Client: A methionine, touched by both helices of my 69-residue minibinder, marks this site on a bacterial phosphocarrier protein.

Target: MLEESIVIINKLGLHARAAGKLIETTTRFSCDITIEKDGRNVDGKSIMAMMMLAAGKGTEINIKANGEDEQDAINAIVELINNRFGEDE

Starting binder: SQAAADELVRRTREAAEALVAYADTPRERRLLRSQVKRFVRKMSRENPLAAEQLYAQQREMNRKLDAKQ

Co-folded model of the target and the binder:
């Protein structure tokens, strides 16, 4: 199992479009993916769970991946977040 | 409790409405229908007091998605 903490940096945070891109990314991997915010753990492959997490700009989240492709999953998620989910801001 | 059920319904509605606004392709709409269907089934089982309203939310979302096609 791997864990990585990261800060949301895009203006709108983990909003509908960003949540969609995150799920497109996480569902490519076979490993279990969990996102933690404020002690609350949610399924990283559920778009509804991502929306309810309500992670805004400046929020720190912990990404947990457990499985064969866990490192590739962490790398892809970190890259997506650091690229502002592909948003200009 | 009823208060907890009411909050779940409210947050589900807010999330679904935001996602409908961004579901611009047939693939996105299909994914959203599937994701919400599974979520509503799970939450209704775990939160019986919310069940009627959660299924109503799913029907409303599907109607809005139909209007976008």
């Amino acid at each position: 199992m791997l864990e990585e903490s990261i800060v949301i940096i895009n203006k709108l945070g983990l909003h509908a479009r960003a949540a969609g891109k995150l799920i497109e990314t996480t569902t490519r991997f076979s490993c279990d993916i969990t996102i933690e915010k404020d002690g609350r753990n949610v399924d990283g492959k559920s778009i509804m769970a991502m929306m309810m997490l309500a992670a805004g700009k400046g929020t720190e989240i912990n990404i947990k991946a457990n499985g064969e492709d866990e490192q590739d999953a962490i790398n892809a998620i970190v890259e997506l977040i650091n690229n502002r989910f592909g948003e200009d801001e | 409790s009823q208060a907890a059920a009411d909050e779940l319904v409210r947050r589900t509605r807010e999330a679904a409405e935001a996602l409908v606004a961004y579901a611009d392709t047939p693939r996105e709409r299909r994914l959203l229908r599937s994701q919400v269907k599974r979520f509503v089934r799970k939450m209704s089982r775990e939160n019986p007091l919310a069940a009627e309203q959660l299924y109503a939310q799913q029907r409303e979302m599907n109607r809005k998605l139909d209007a976008k096609q």

Consultant: Every structure and binding effect here comes from computation, not measurement. Mutations are always in the binder, and each candidate is compared with the running best, initially your starting sequence.

Client: Binder Leu19, in helix 1, rests on target Ala16, Ile47 and Met51; Phe39, in helix 2, covers target Met48 and Met52. Tell me what p.Leu19Asn/p.Phe39Ala does to affinity.

Consultant: It lowers predicted affinity sharply. No reliable bound arrangement emerges, plausibly because one hydrophobic contact turns polar while another shrinks.

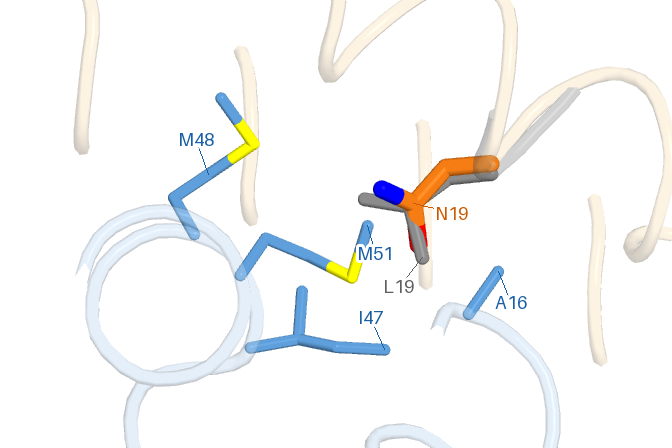
Mutation p.Leu19Asn is overlaid on the earlier pose, with the old side chain gray, the new orange, and target Ala16, Ile47 and Met51 blue. The close-ups each come from a single predicted structure, whose polar contacts are dashed; the description keeps to bonds found in a majority of the models.

Client: In helix 1, Ala15 sits against target Met48 and Met51, while Ala18 grazes target Ala16 and Met51. How's binding affected by p.Ala15Ser/p.Ala18Phe?

Consultant: Very negatively, in the prediction. The binder's placement becomes uncertain; either a hydroxyl among methionines or the bulky ring could be responsible.

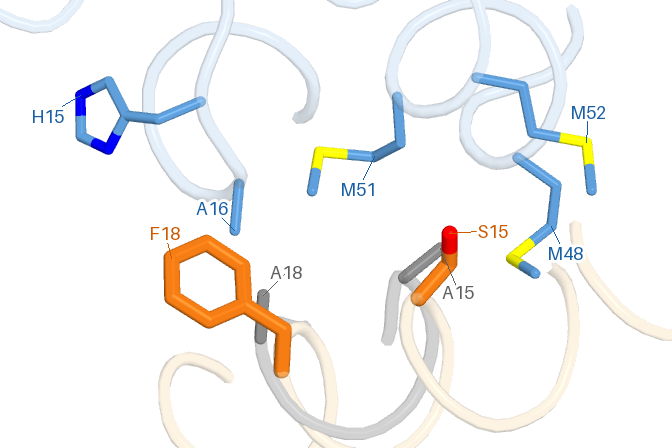
Mutations p.Ala15Ser/p.Ala18Phe appear beside target Ala16, Met48 and Met51.

Client: Does p.Leu19Glu/p.Phe39Ala, replacing that same hydrophobic leucine and phenylalanine, strengthen binding?

Consultant: No, modelled binding gets much weaker, with no convincing complex. Burying a charge is probably costly, though losing the ring may matter too.

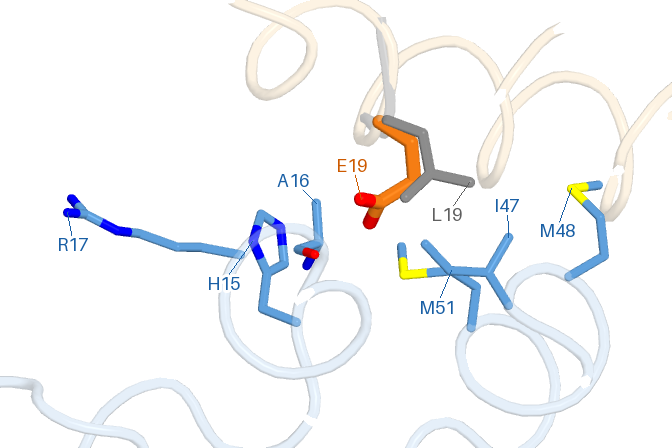
Mutation p.Leu19Glu is overlaid on the earlier pose near target Ala16, Ile47 and Met51.

Client: Gln35, in helix 2, touches target Ile47 and hydrogen-bonds to its backbone. Tell me what p.Ala15Val/p.Gln35Glu, which also replaces the methionine-facing alanine, does to affinity.

Consultant: It lowers computed affinity. Val15 additionally reaches target Met52. Glu35 touches target Ser46, Ile47 and Met48, trading the backbone bond for one to Ser46. Crowding by valine or that trade might outweigh the added contacts.

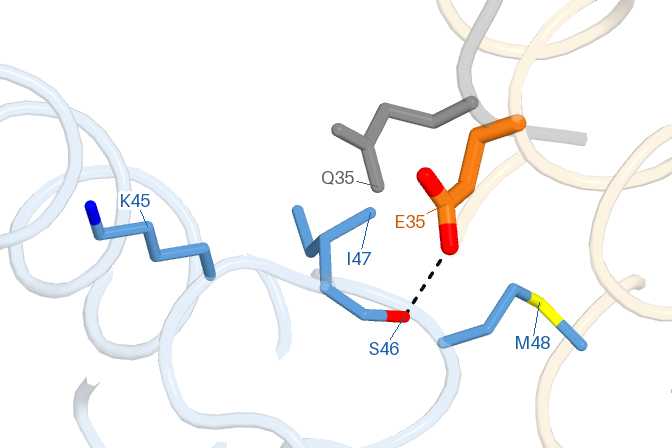
Mutation p.Gln35Glu appears with target Ser46, Ile47 and Met48.

Client: Tyr22, in helix 1, lies against target Ala16 and Arg17, and Gln35 has its backbone bond. How's binding affected by p.Tyr22Phe/p.Gln35Thr?

Consultant: It is predicted to suffer badly, and the docking is unclear. Threonine may be poorly shaped to keep that bond, but neither mutation is isolated.

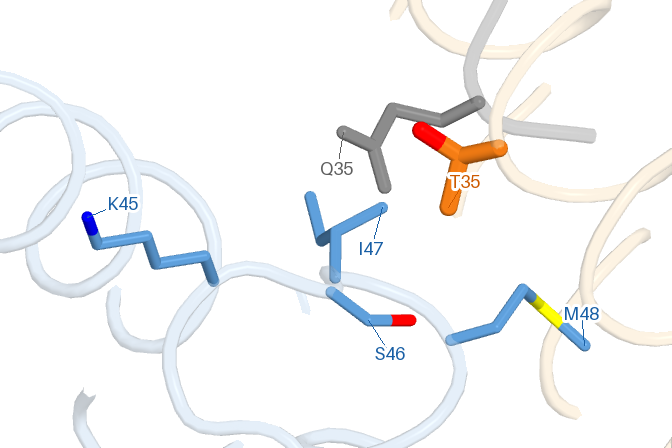
Mutation p.Gln35Thr appears with target Lys45, Ser46 and Ile47.

Client: Arg27, in helix 2, forms a salt bridge with target Glu24, and Leu19 occupies the hydrophobic patch. Does p.Leu19Phe/p.Arg27Asn strengthen binding?

Consultant: No, expected binding is far weaker, without a dependable pose. The ring may overfill leucine's space, and neutral asparagine cannot form a salt bridge.

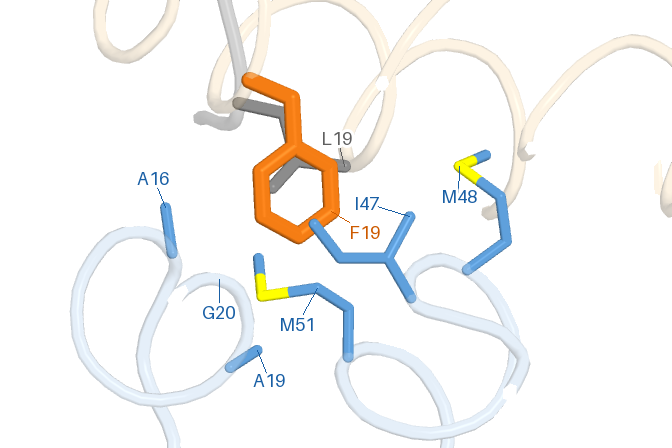
Mutation p.Leu19Phe appears among target Ala16, Ile47 and Met51.

Client: Thr12, in helix 1, only brushes target Met48 and Met52, whereas Leu19 sits on its patch. Tell me what p.Thr12Ile/p.Leu19Asp does to affinity.

Consultant: Predicted affinity drops steeply. There is no trustworthy pose to inspect, but aspartate's charge against nonpolar side chains is the likelier culprit.

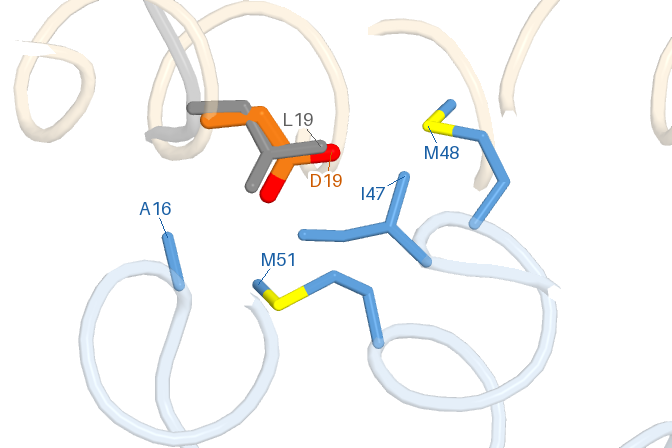
Mutation p.Leu19Asp appears near target Ala16, Ile47 and Met51.

Client: Glu28 and Leu31, in helix 2, make no lasting target contact. How's binding affected by p.Glu28Phe/p.Leu31Phe?

Consultant: Positively, by prediction, so this candidate becomes the running best. Both rings meet target Ile47, and Phe31 also reaches target Ile23. They probably bury more hydrophobic surface, though their shares cannot be separated.

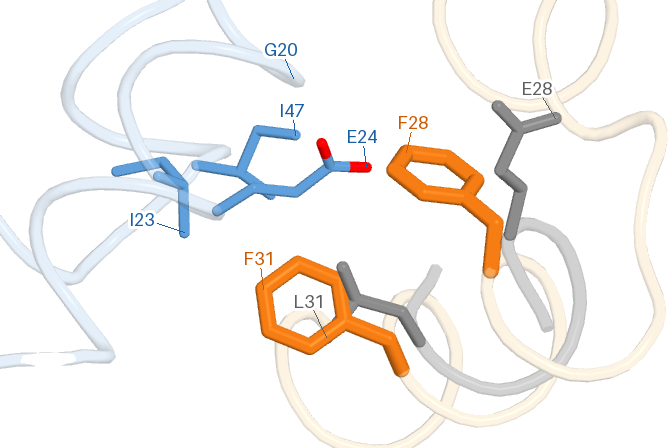
Mutations p.Glu28Phe/p.Leu31Phe appear beside target Ile23, Glu24 and Ile47.

Client: Does p.Tyr22Ile, replacing the ring against target Ala16 and Arg17, strengthen binding?

Consultant: Yes, it strengthens modelled binding and is carried forward. Ile22 has the same partners, so contacts alone don't explain the gain; a compact aliphatic group may fit better.

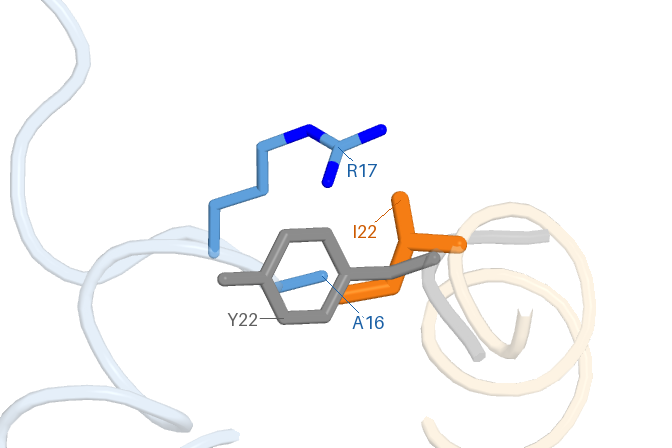
Mutation p.Tyr22Ile appears with target Ala16 and Arg17.

Client: Ala18 still skims target Ala16 and Met51. Gln35 touches target Ile47 and now bonds to the backbone of both Lys45 and Ile47. Tell me what p.Ala18Glu/p.Gln35Asp does to affinity.

Consultant: It raises predicted affinity, and both mutations join the running best. Glu18 leans on target Met51. Asp35 contacts target Ser46 and Ile47, hydrogen-bonding to Ser46 and the backbone of Ile47 and Met48. A short carboxylate plausibly suits the start of that target helix, though either mutation could supply the gain.

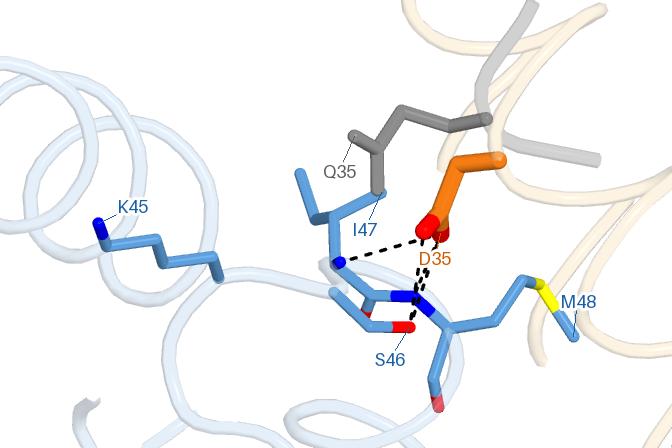
Mutation p.Gln35Asp appears with target Ser46, Ile47 and Met48.

Client: Arg11, in helix 1, touches target Met52 and bonds to its backbone, but lies near the likewise positive target Arg40. Phe39 covers its two methionines. How's binding affected by p.Arg11Pro/p.Phe39Tyr?

Consultant: It isn't, really, as computed, so the running best stands. Pro11 touches target Met52 without the bond, and Tyr39 adds target Ala49. Relief from repulsion might offset the lost bond.

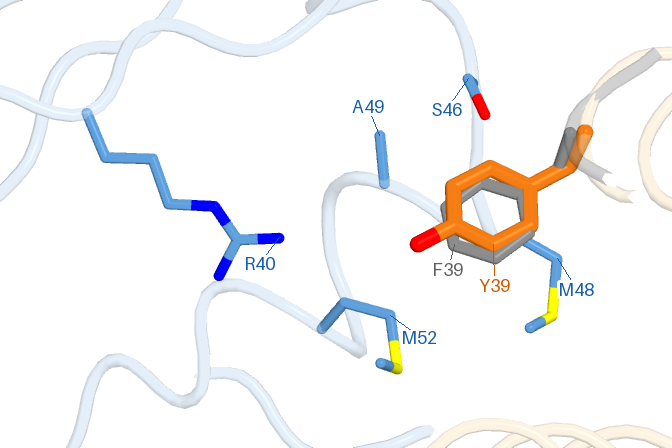
Mutation p.Phe39Tyr appears beside target Met48, Ala49 and Met52.

Client: Phe31 spans target Ile23 and Ile47, and Asp35 holds its hydrogen-bond network. Does p.Phe31Val/p.Asp35Glu strengthen binding?

Consultant: No, predicted binding gets weaker. Val31 loses steady contact, and Glu35 misses the target Met48 backbone. Elsewhere, binder Ala15 leaves target Met48, while binder Glu18 gains a bond to the target Ala16 backbone. Valine may be too short, glutamate too long, or both.

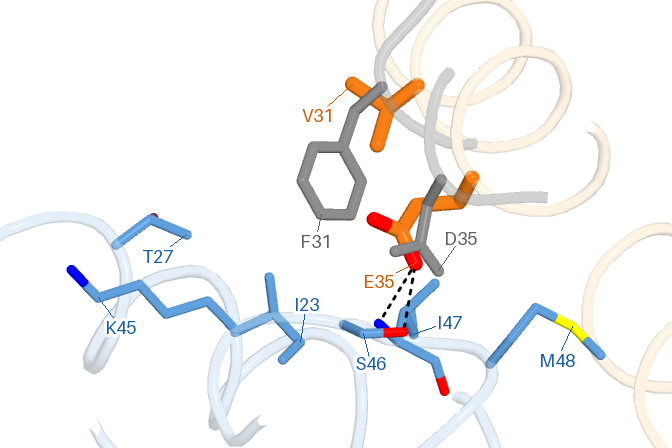
Mutations p.Phe31Val/p.Asp35Glu appear with target Ile23, Ser46, Ile47 and Met48.

Client: With Ala15 against target Met48 and Met51, and Phe31 on the two isoleucines, tell me what p.Ala15Gly/p.Phe31Tyr does to affinity.

Consultant: It leaves expected affinity about unchanged, and neither is kept. Tyr31 retains both isoleucines and bonds to the backbone of target Lys45 and Ile47. Gly15 scarcely reaches the methionines, and binder Asp35 loses its packing against target Ile47. Gains and losses may cancel.

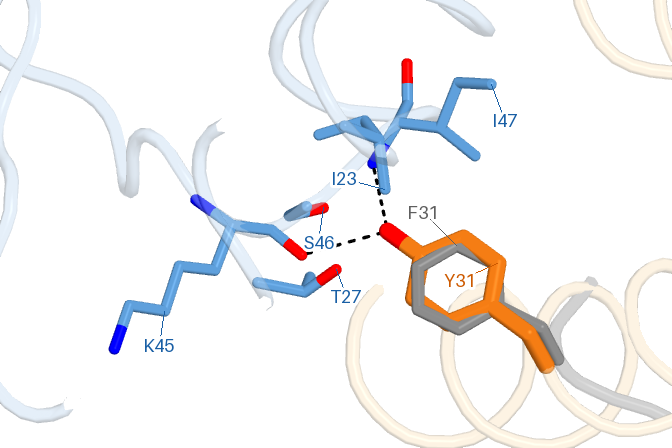
Mutation p.Phe31Tyr appears near target Ile23, Lys45 and Ile47.

Client: Glu18 and Leu19 share target Met51, with the leucine also touching target Ala16 and Ile47. How's binding affected by p.Glu18Leu/p.Leu19Arg?

Consultant: Very negatively, as modelled, and no credible complex results. Arginine probably brings too much length and charge to the hydrophobic patch, though Leu18 may contribute.

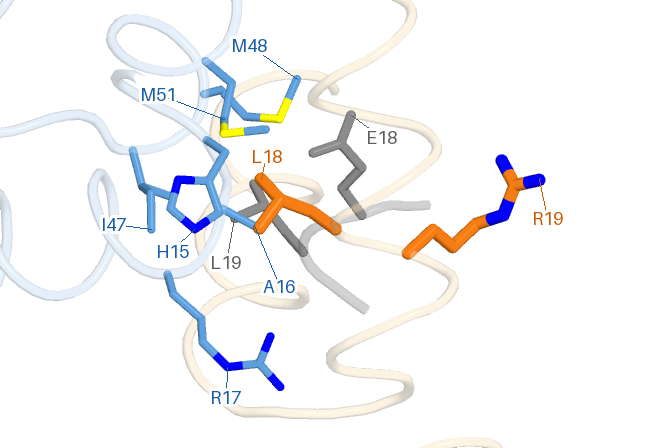
Mutations p.Glu18Leu/p.Leu19Arg are overlaid on the earlier pose near target Ala16, Ile47 and Met51.

Client: Does p.Leu19Met alone, on that same patch, strengthen binding?

Consultant: No, computed binding weakens. Methionine keeps leucine's partners, suggesting that leucine's branched, less flexible shape matters beyond hydrophobicity.

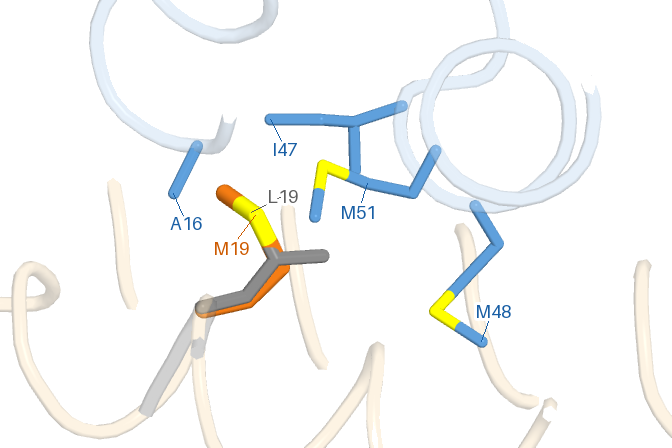
Mutation p.Leu19Met appears among target Ala16, Ile47 and Met51.

Client: Tell me what p.Glu18Phe, replacing the glutamate against target Met51, does to affinity.

Consultant: It lowers predicted affinity greatly. Phe18 still touches target Met51, so the contacts leave this unexplained; perhaps the position accommodates a rigid ring poorly.

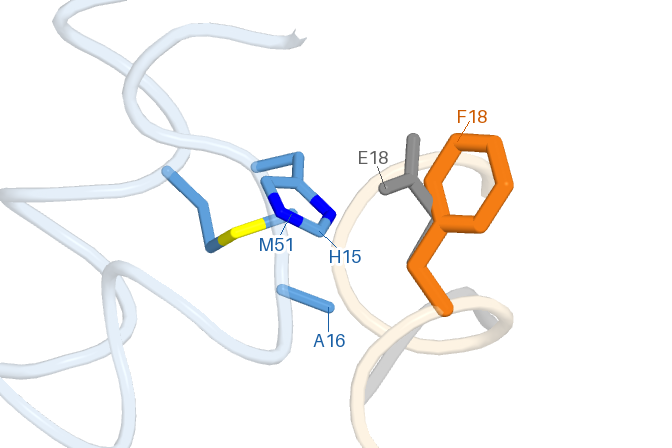
Mutation p.Glu18Phe appears with target His15, Ala16 and Met51.

Client: Glu18 and Phe39 both lie against target methionines. How's binding affected by p.Glu18Tyr/p.Phe39Trp?

Consultant: The predicted effect is strongly negative. Trp39 adds target Ala49, and Tyr18 meets target Ala16 instead of Met51. Binder Leu19 loses target Ala16, and binder Ile22 loses target Arg17, suggesting that the added bulk displaces helix 1.

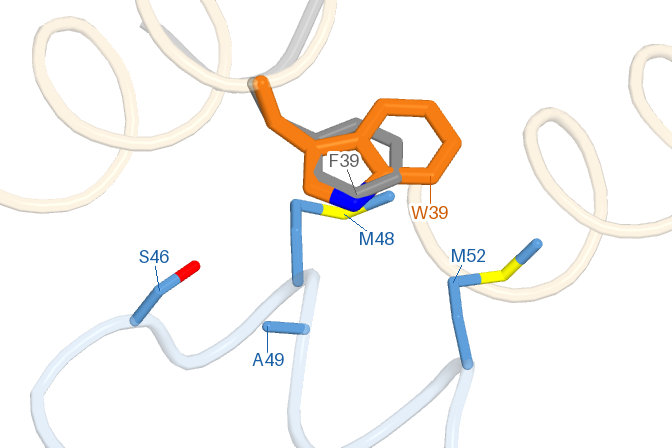
Mutation p.Phe39Trp appears beside target Met48, Ala49 and Met52.

Client: Asp35 bonds to target Ser46 and the adjoining backbone, while Phe39 covers target Met48 and Met52. Does p.Asp35Pro/p.Phe39Val strengthen binding?

Consultant: No, modelled binding gets far weaker, with no settled placement. Proline cannot make those bonds and may distort helix 2, while valine offers less surface.

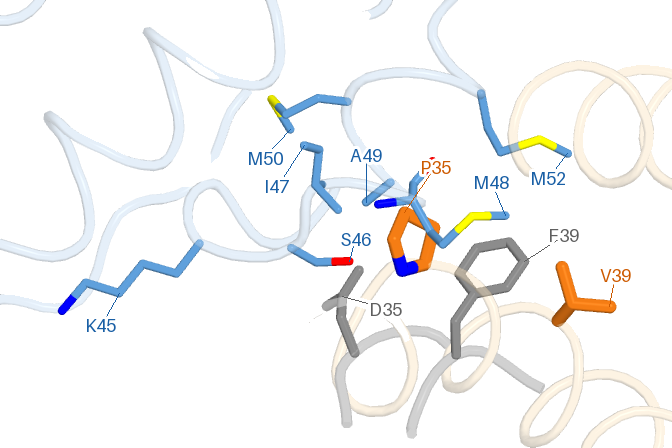
Mutations p.Asp35Pro/p.Phe39Val are overlaid on the earlier pose near target Ser46, Ile47, Met48 and Met52.

Client: Which candidate is best overall?

Consultant: The one carrying p.Ala18Glu/p.Tyr22Ile/p.Glu28Phe/p.Leu31Phe/p.Gln35Asp, predicted to bind far better than the start, with a confidently modelled interface.

Its sequence: SQAAADELVRRTREAAEELVAIADTPRFRRFLRSDVKRFVRKMSRENPLAAEQLYAQQREMNRKLDAKQ

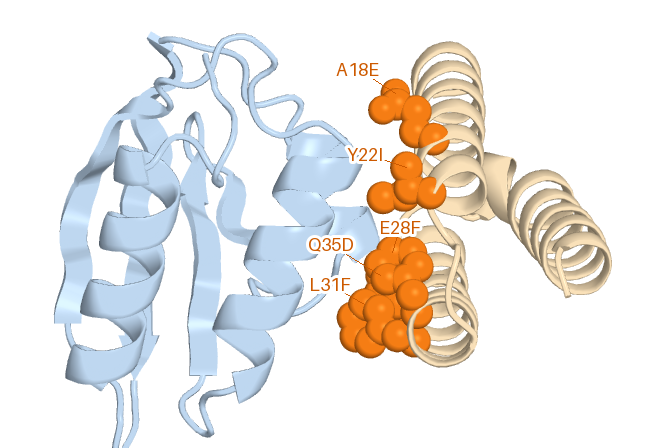
The whole complex shows the target pale blue, the binder pale orange, and side chains differing from the start as orange spheres.

Client: What does this target want from a binder?

Consultant: The predictions favor hydrophobic cover over target Ile47, Met48, Met51 and Met52. Binder helix 1 supplies small Ala15, branched Leu19 and Ile22, the last against target Ala16 and Arg17. Helix 2 supplies Val36 against target Met48 and rings at 28, 31 and 39; tyrosine looks tolerable at the latter two, though only paired mutations support that. The predictions also favor binder Asp35 bonding to target Ser46 and the neighbouring backbone, together with binder Glu18.

They disfavor an aromatic ring at binder position 18 and replacing Leu19, even with methionine. Less certainly, since these come in pairs, they argue against shrinking positions 31 or 39, or putting glutamate, threonine or proline at 35.